# Nanobody substitutions against a SnoaL-like protein

The target is a SnoaL-like domain-containing protein from Actinomycetospora.

Target sequence: MSSSEAVAVARRLYEGFAARDTAAIGAMLHPEVRVYQAGDLPWAGTYEGPAGVGEFLRALLGHVDPRVEIVDLFAAGDAVVQIGRSRGKALATGRPFDASEVHVLRIRDGLVARFEAFVDVAAFRRALS

Starting nanobody, numbered sequentially: QVQLQESGGGLVQAGGSLRLSCAASGTIDSNARMGWYRQAPGKEREFVATILSDGEAFYADSVKGRFTISRDNAKNTVYLQMNSLKPEDTAVYYCAVLQSLDFFKEYWGQGTQVTVSS

Predicted complex (target, then binder):
Amino acid sequence: MSSSEAVAVARRLYEGFAARDTAAIGAMLHPEVRVYQAGDLPWAGTYEGPAGVGEFLRALLGHVDPRVEIVDLFAAGDAVVQIGRSRGKALATGRPFDASEVHVLRIRDGLVARFEAFVDVAAFRRALS
Amino acid sequence: QVQLQESGGGLVQAGGSLRLSCAASGTIDSNARMGWYRQAPGKEREFVATILSDGEAFYADSVKGRFTISRDNAKNTVYLQMNSLKPEDTAVYYCAVLQSLDFFKEYWGQGTQVTVSS
Repeated sequence: MSSSEAVAVARRLYEGFAARDTAAIGAMLHPEVRVYQAGDLPWAGTYEGPAGVGEFLRALLGHVDPRVEIVDLFAAGDAVVQIGRSRGKALATGRPFDASEVHVLRIRDGLVARFEAFVDVAAFRRALS
Repeated sequence: QVQLQESGGGLVQAGGSLRLSCAASGTIDSNARMGWYRQAPGKEREFVATILSDGEAFYADSVKGRFTISRDNAKNTVYLQMNSLKPEDTAVYYCAVLQSLDFFKEYWGQGTQVTVSS
């Protein structure tokens, strides 16, 4: 798979997330997908398989209403890197957040096989408290 | 609430072909993804092929060009045409359905044995 094809797969994933389109998200998931969210957050940790992605999304969207703003999306070796921002409000508090983020994705067999998220945890913690 | 029944496995000589079928019964959402996995003795289950509701297909590198996945949405049935079979393809083949409207819940069949002799 070319680098441009891998970036296009990642872009489809972000479009699906923006629309809250679970069918579109599910279509992009490798059966062996793994999600990792770094940081001390209620949706942190490792989630395995498509059902694990569902658990990740339920945990995330159960706490915050994020909108991802992509600043840059590019191939770096066998990874696709997203640099951007996560903006929105915490559901329980109504407090806003505007957190810088980096996502590292790996595409295998034309599908998303790894999604690793690294964020400004303090920005989220301030909104959640 | 989704039940899957595979058929079409058997014994074949290297270079031969087999066609697997899997019929899904129960409630299937219109966006369900269908696919095939396999597990050889002493090995982990591995991805073989998947097909989206619109017919877009994805394959493991080990089977590209030899296997073709297809589906009949009216029958809720997925097929795997396996050509140019090798002894390394010997495995139990499992059908799977991914339901995105149920938080990506996966349903699995019981498996069908494919044995490729040299």

All structures and binding effects here come from computation, not measurement.

## Candidate 1

Q: Should S100K be avoided?

A: Yes, predicted binding drops. Binder S100, in CDR3, rests against target A23, and with lysine no reliable pose emerges. A long, charged side chain may fit poorly against this helix. The starting design remains the current lead.

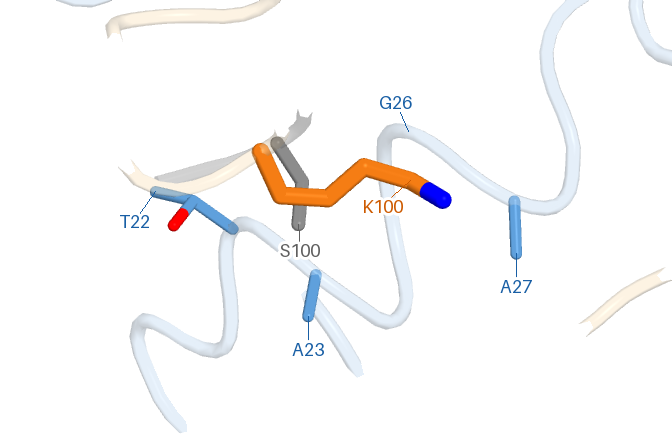
S100K near target T22, A23, G26 and A27, with the old side chain gray, the new one orange and target residues blue. Throughout, dashed lines are the polar contacts of just the one model drawn; the text follows the consensus of the predictions, so the two can differ.

## Candidate 2

Q: Is predicted binding worse or better with L52D, Y59H and F104Q?

A: Worse, so none is kept. In the binder's CDR2, L52 touches target A27 and Y59 grazes target D109, while CDR3's F104 covers a largely nonpolar patch including target I25, V53 and L57. The variant's placement is uncertain. Making the leucine and phenylalanine polar plausibly costs hydrophobic contact, though their effects cannot be separated.

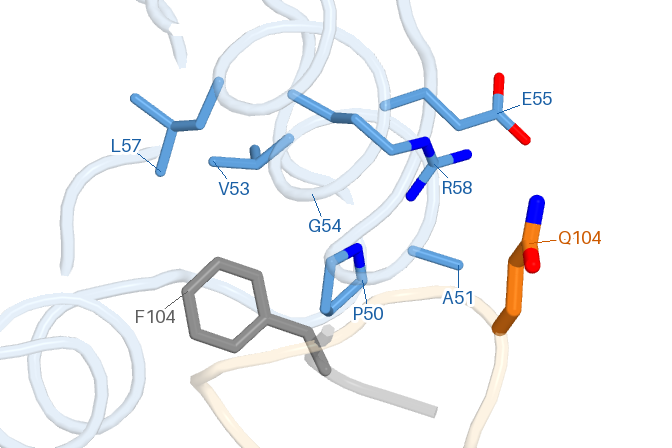
F104Q, overlaid on the earlier pose, near target P50, V53, G54 and L57.

## Candidate 3

Q: True or false: with F58H, L101E and F103L, the binder is predicted to bind less well than the current lead.

A: False; modelled binding improves, and all three are carried forward. In CDR2, histidine 58 keeps phenylalanine's contact with target L111, leaves target G110 and hydrogen-bonds to the backbone of target D109. In CDR3, position 101 gives up a faint touch on target T22, and leucine 103 holds target R58 but releases G54. The hydrogen bond may help, but no substitution is tested alone.

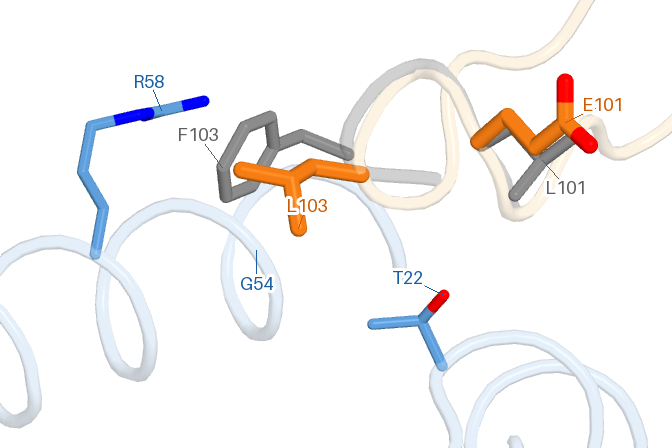
F103L and L101E near target T22, G54 and R58.

## Candidate 4

Q: Would the D54N, H58R variant be expected to bind less well than the current lead?

A: No, it is predicted to bind better and becomes the lead. Binder position 54, in CDR2, has no lasting target contact before or after. Binder R58 trades histidine's hydrogen bond for packing against target G110 as well as L111, despite approaching the like-charged target R12. These contacts do not clearly explain the gain.

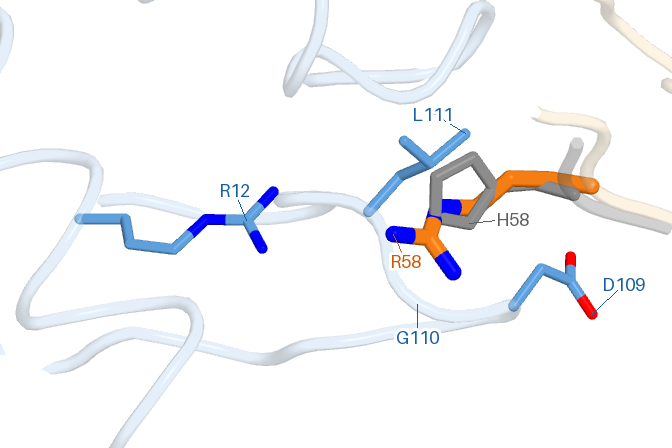
H58R near target R12, D109, G110 and L111.

## Candidate 5

Q: Do R33T, L103P and F104D favour binding or disfavour it?

A: Neither, it seems: the prediction is about level, and the lead stays. The pose, however, is different. In the lead, CDR1's R33 hydrogen-bonds to the backbone of target G26, A27 and L29, binder L103 skims the helix at target G54, and binder F104 fills the nonpolar patch. Now threonine bonds to the backbone of target G94, proline lies against target P96, F97 and D98, and aspartate forms a salt bridge with target R126. This tie therefore does not show that the original site tolerates these residues.

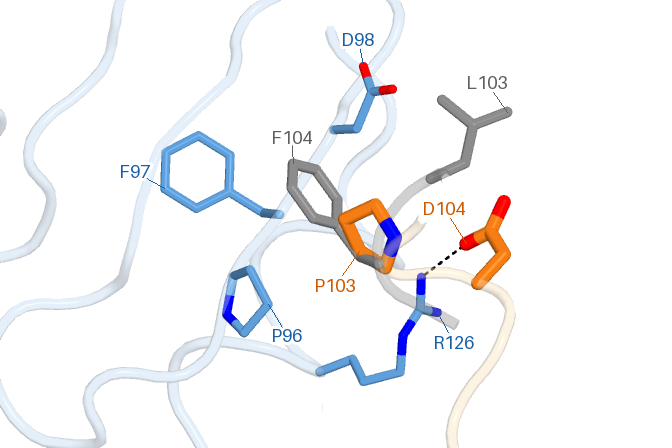
F104D and L103P near target P96, F97, D98 and R126, with the old binder overlaid on the new pose.

## Candidate 6

Q: Is the R33S, Y59M variant predicted to bind less or more avidly than the current lead?

A: Far less avidly, and both are discarded. No dependable pose is found. Serine is probably too short to reach the target backbone that binder R33 engages. Binder Y59 only brushes target D109, though its replacement could also contribute.

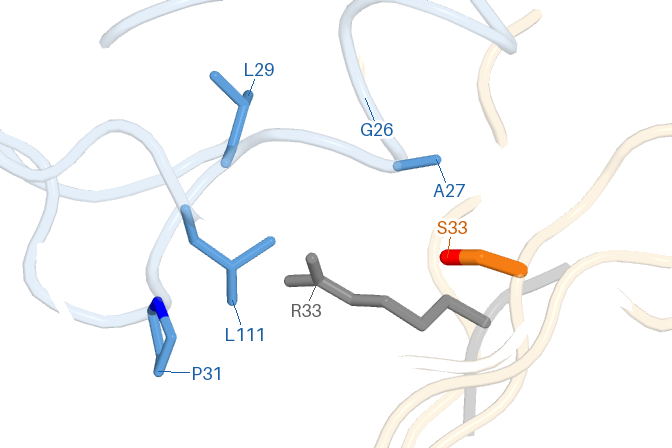
R33S near target G26, A27, L29 and P31.

## Candidate 7

Q: Should the combination R33Q, N54D and R58H be avoided?

A: Yes, computed binding falls, and the lead is unchanged. Glutamine 33 retains only arginine's bond to target G26, position 54 still makes no stable contact, and histidine 58 keeps target L111 but loses G110. CDR3 gains contacts while the binder's framework residues Y37 and F47 lose some. Undoing candidate 4 may matter as much as changing position 33.

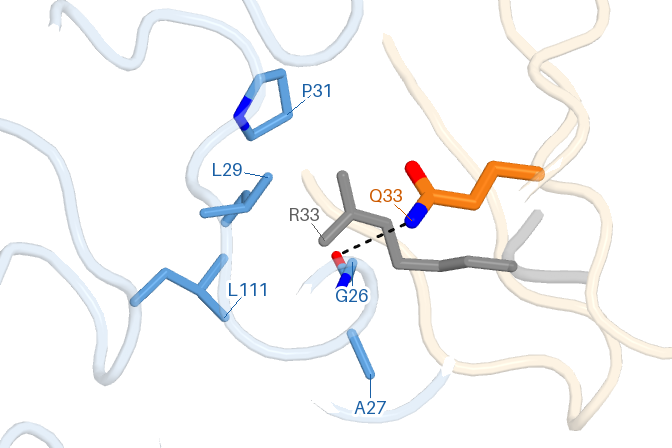
R33Q near target G26, A27, L29 and P31.

## Candidate 8

Q: Is modelled binding worse or better with T50M, R58D and S100A?

A: Much worse, so all are dropped. In the lead, CDR2's T50 hardly reaches target L111, binder R58 lies against target G110 and L111, and binder S100 meets target T22 and A23. The variant has no convincing pose. Aspartate could in principle pair with target R12, but it lacks arginine's reach and brings negative charge near target D109. Any of the three could be responsible.

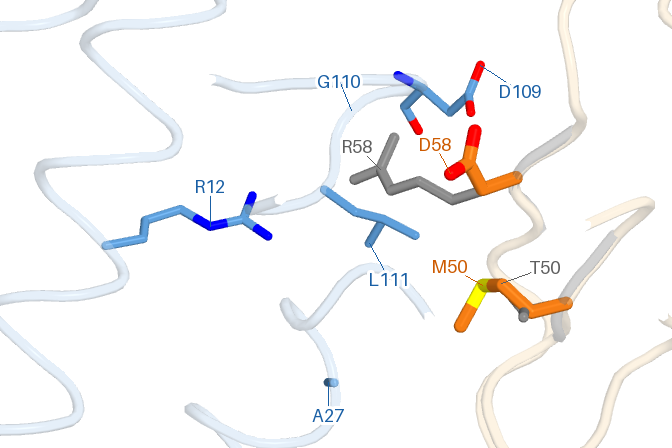
R58D and T50M, overlaid on the earlier pose, near target R12, D109, G110 and L111.

## Candidate 9

Q: True or false: with R33H and E106M, predicted binding falls below that of the current lead.

A: False; it is predicted to bind better, and this becomes the lead. Histidine 33 rests on target G26 in place of arginine's hydrogen bonds, and CDR3 position 106 moves from target P50 to A51. The pose shifts. Binder R58 leaves target R12 and bonds to the backbone of target A27, while the backbones of binder S100 and D102 bond to target T22 and R58, respectively. The gain may come from this reseating, despite some lost framework contact.

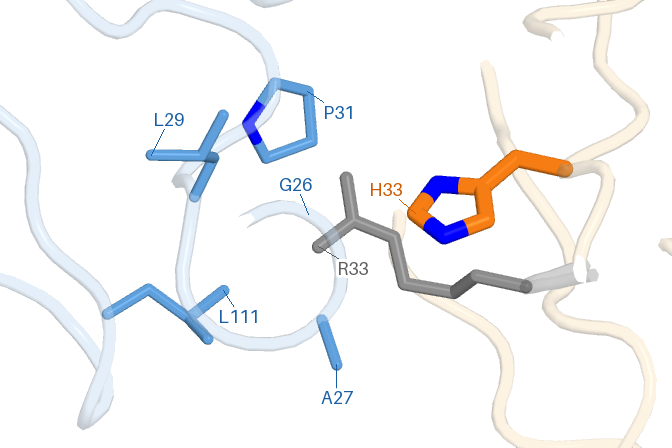
R33H near target G26, A27, L29 and P31.

## Candidate 10

Q: Would the N31D, H33E, R58H variant be expected to bind less well than the current lead?

A: Yes, far less well in the model, and it is set aside. CDR1 position 31 still touches target A23, but glutamate 33 scarcely reaches target G26. Histidine 58 keeps target L111 while losing arginine's contact with target P31 and its bonds to the backbone of target A27 and L29. Arginine is a long hydrogen-bond donor suited to backbone carbonyls, so its loss is a plausible cause.

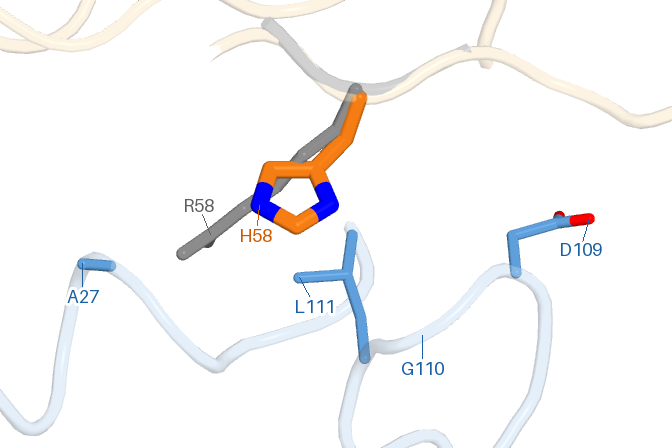
R58H near target A27, D109, G110 and L111, with the old binder overlaid on the new pose.

## Candidate 11

Q: Does E56I favour binding or disfavour it?

A: It strongly disfavours predicted binding and is not kept. Binder E56, in CDR2, forms a salt bridge with target R12 in the starting design but has no persistent target contact in the lead. With isoleucine, the pose becomes uncertain. The contacts do not explain why.

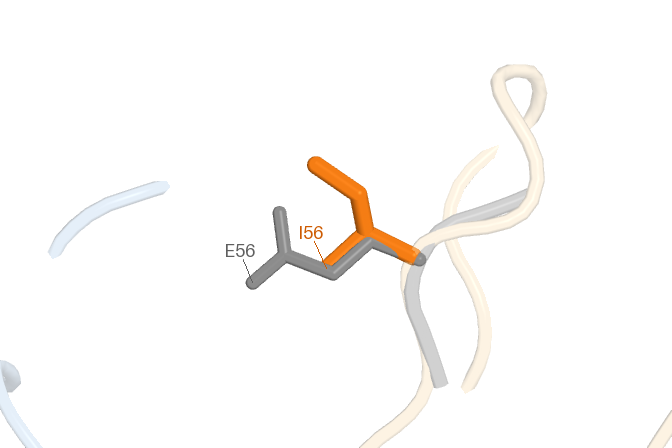
E56I, overlaid on the earlier pose, with no target residue close enough to draw.

## Candidate 12

Q: Is the L52F, E101Q, K105S variant predicted to bind less or more avidly than the current lead?

A: Much less avidly, so the lead stands. Binder L52 sits against target A27, while CDR3's E101 and K105 only graze target T22 and R58, respectively. The variant cannot be placed reliably. Phenylalanine may be too bulky beside A27, but the other substitutions are not ruled out.

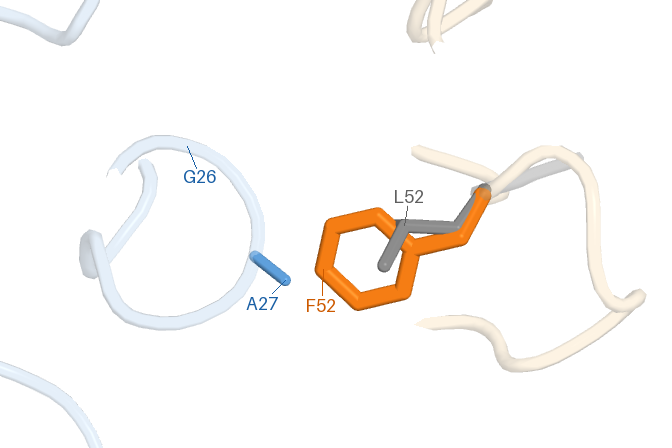
L52F, overlaid on the earlier pose, near target G26 and A27.

## Candidate 13

Q: Should N31I with E101H be avoided?

A: Yes, predicted binding drops sharply, and neither is retained. Isoleucine 31 loses asparagine's contact with target A23, and position 101 remains marginal at target T22. Binder A32 and H33 gain contacts, but binder R58 loses its bond to target A27. The disturbance apparently spreads beyond the substituted positions.

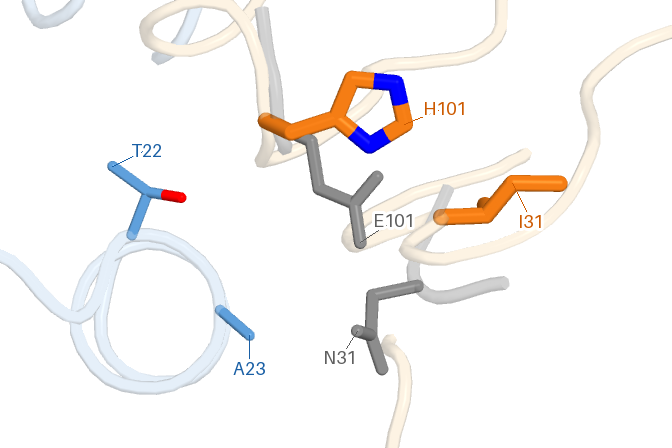
N31I and E101H near target T22 and A23.

## Candidate 14

Q: Is computed binding worse or better with S100V?

A: Far better, and this is the new lead. Binder position 100 keeps its backbone hydrogen bond to target T22, and valine adds packing against target T22 and A23, although binder F104 loses target L29. A compact, branched, nonpolar side chain probably suits the methyl groups on this helix better than serine or the long lysine tried earlier.

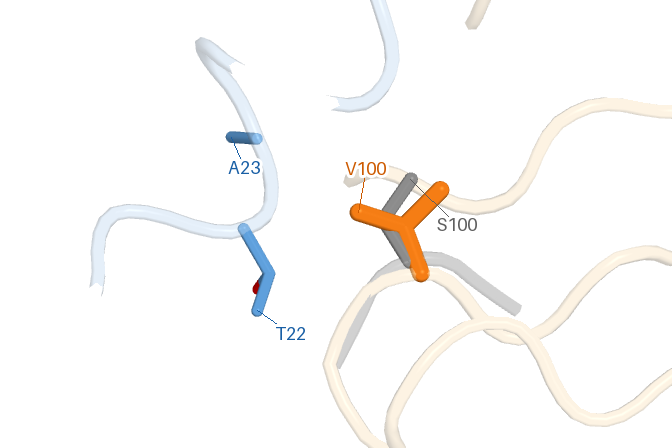
S100V near target T22 and A23.

## Candidate 15

Q: True or false: with E101K and F104L, the binder is predicted to bind less well than the current lead.

A: False; predicted binding is about the same, and the lead is retained. Lysine 101 remains peripheral, brushing target T22 and A23. Leucine 104 keeps target V53 and G54 but loses phenylalanine's reach to target T22, I25, G26 and L57. Binder N31, V100 and L103 also shed contacts. The patch may accept a smaller hydrophobic residue, or lysine may offset a loss.

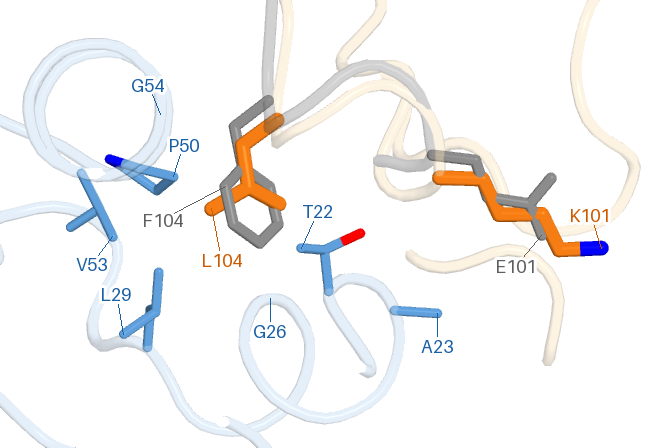
F104L and E101K near target T22, A23, G26, V53 and G54.

## Candidate 16

Q: Would the V100H variant be expected to bind less well than the current lead?

A: Yes, it is predicted to bind far less well, so valine stays. Binder V100 fits against target T22 and A23, whereas histidine yields no trustworthy pose. As with lysine, a larger, more polar side chain seems unsuited to this spot.

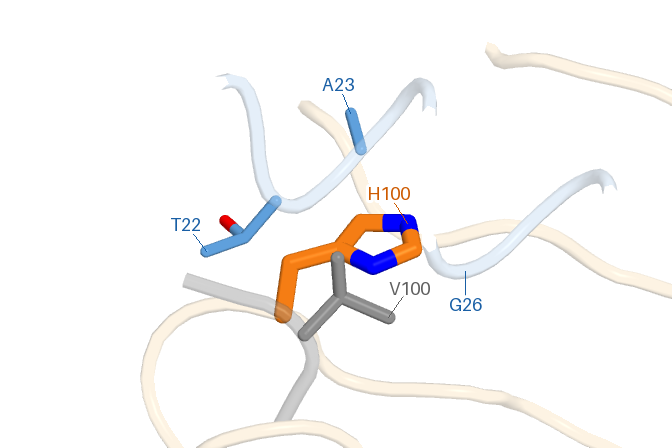
V100H near target T22, A23 and G26.

## Candidate 17

Q: Do H33E and R58H favour binding or disfavour it?

A: They strongly disfavour modelled binding and are dropped. Glutamate 33 again all but loses target G26. Histidine 58 still touches target P31 and L111 but lacks arginine's backbone bonds to target A27 and L29. This echoes candidate 10, suggesting that the pair is costly without N31D, though neither member is isolated.

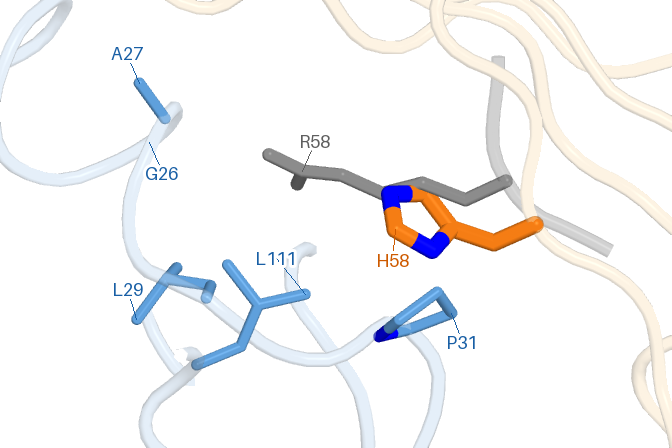
R58H near target G26, A27, L29, P31 and L111.

## Candidate 18

Q: Is the T50Y variant predicted to bind less or more avidly than the current lead?

A: Less avidly, so threonine stays. Binder T50 only skims target P31, whereas tyrosine packs against it and hydrogen-bonds to the backbone of target L29. The added contacts do not explain the decline, though tyrosine might compete with binder R58 for that loop.

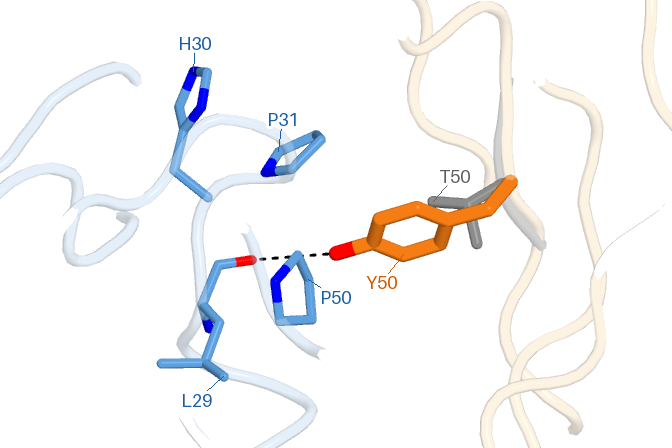
T50Y near target L29, H30, P31 and P50.

## The final design

Candidate 14 is the best overall, with a confidently modelled interface and far better predicted binding than the start. It carries R33H, D54N, F58R, S100V, L101E, F103L and E106M.

Final sequence: QVQLQESGGGLVQAGGSLRLSCAASGTIDSNAHMGWYRQAPGKEREFVATILSNGEARYADSVKGRFTISRDNAKNTVYLQMNSLKPEDTAVYYCAVLQVEDLFKMYWGQGTQVTVSS

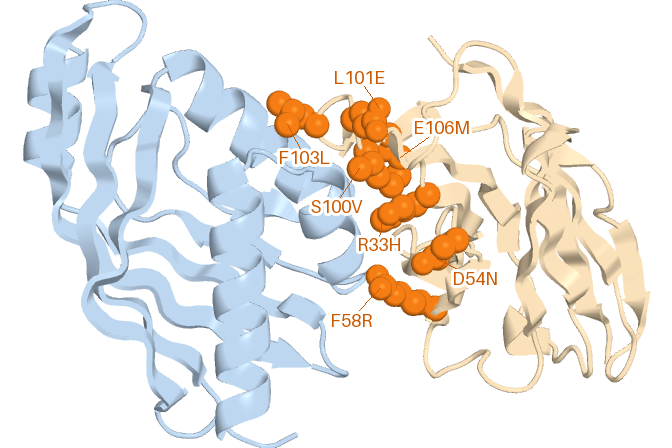
The whole final complex, with the target pale blue, the binder pale orange and side chains that differ from the start as orange spheres.

## What this target wants

The predictions favour a largely nonpolar CDR3 against the target's helices. The clearest preference is valine at binder position 100, against target T22 and A23. Binder F104 covers the patch around target I25, V53 and L57, where leucine may also serve. Binder L103 meets target L57 and R58, while binder L98 and M106 lie against target A51.

Beside this, the models favour arginine at binder position 58, bonding to the backbone of target A27 and L29 and packing against target P31 and L111. Binder N31, H33, L52 and F47 rest on target A23, G26, A27 and P31, respectively, though these preferences are not tested singly.

The predictions argue against lysine or histidine at binder position 100, tyrosine at 50, isoleucine at 56, and H33E combined with R58H. More tentatively, they favour keeping position 104 hydrophobic and position 52 as leucine.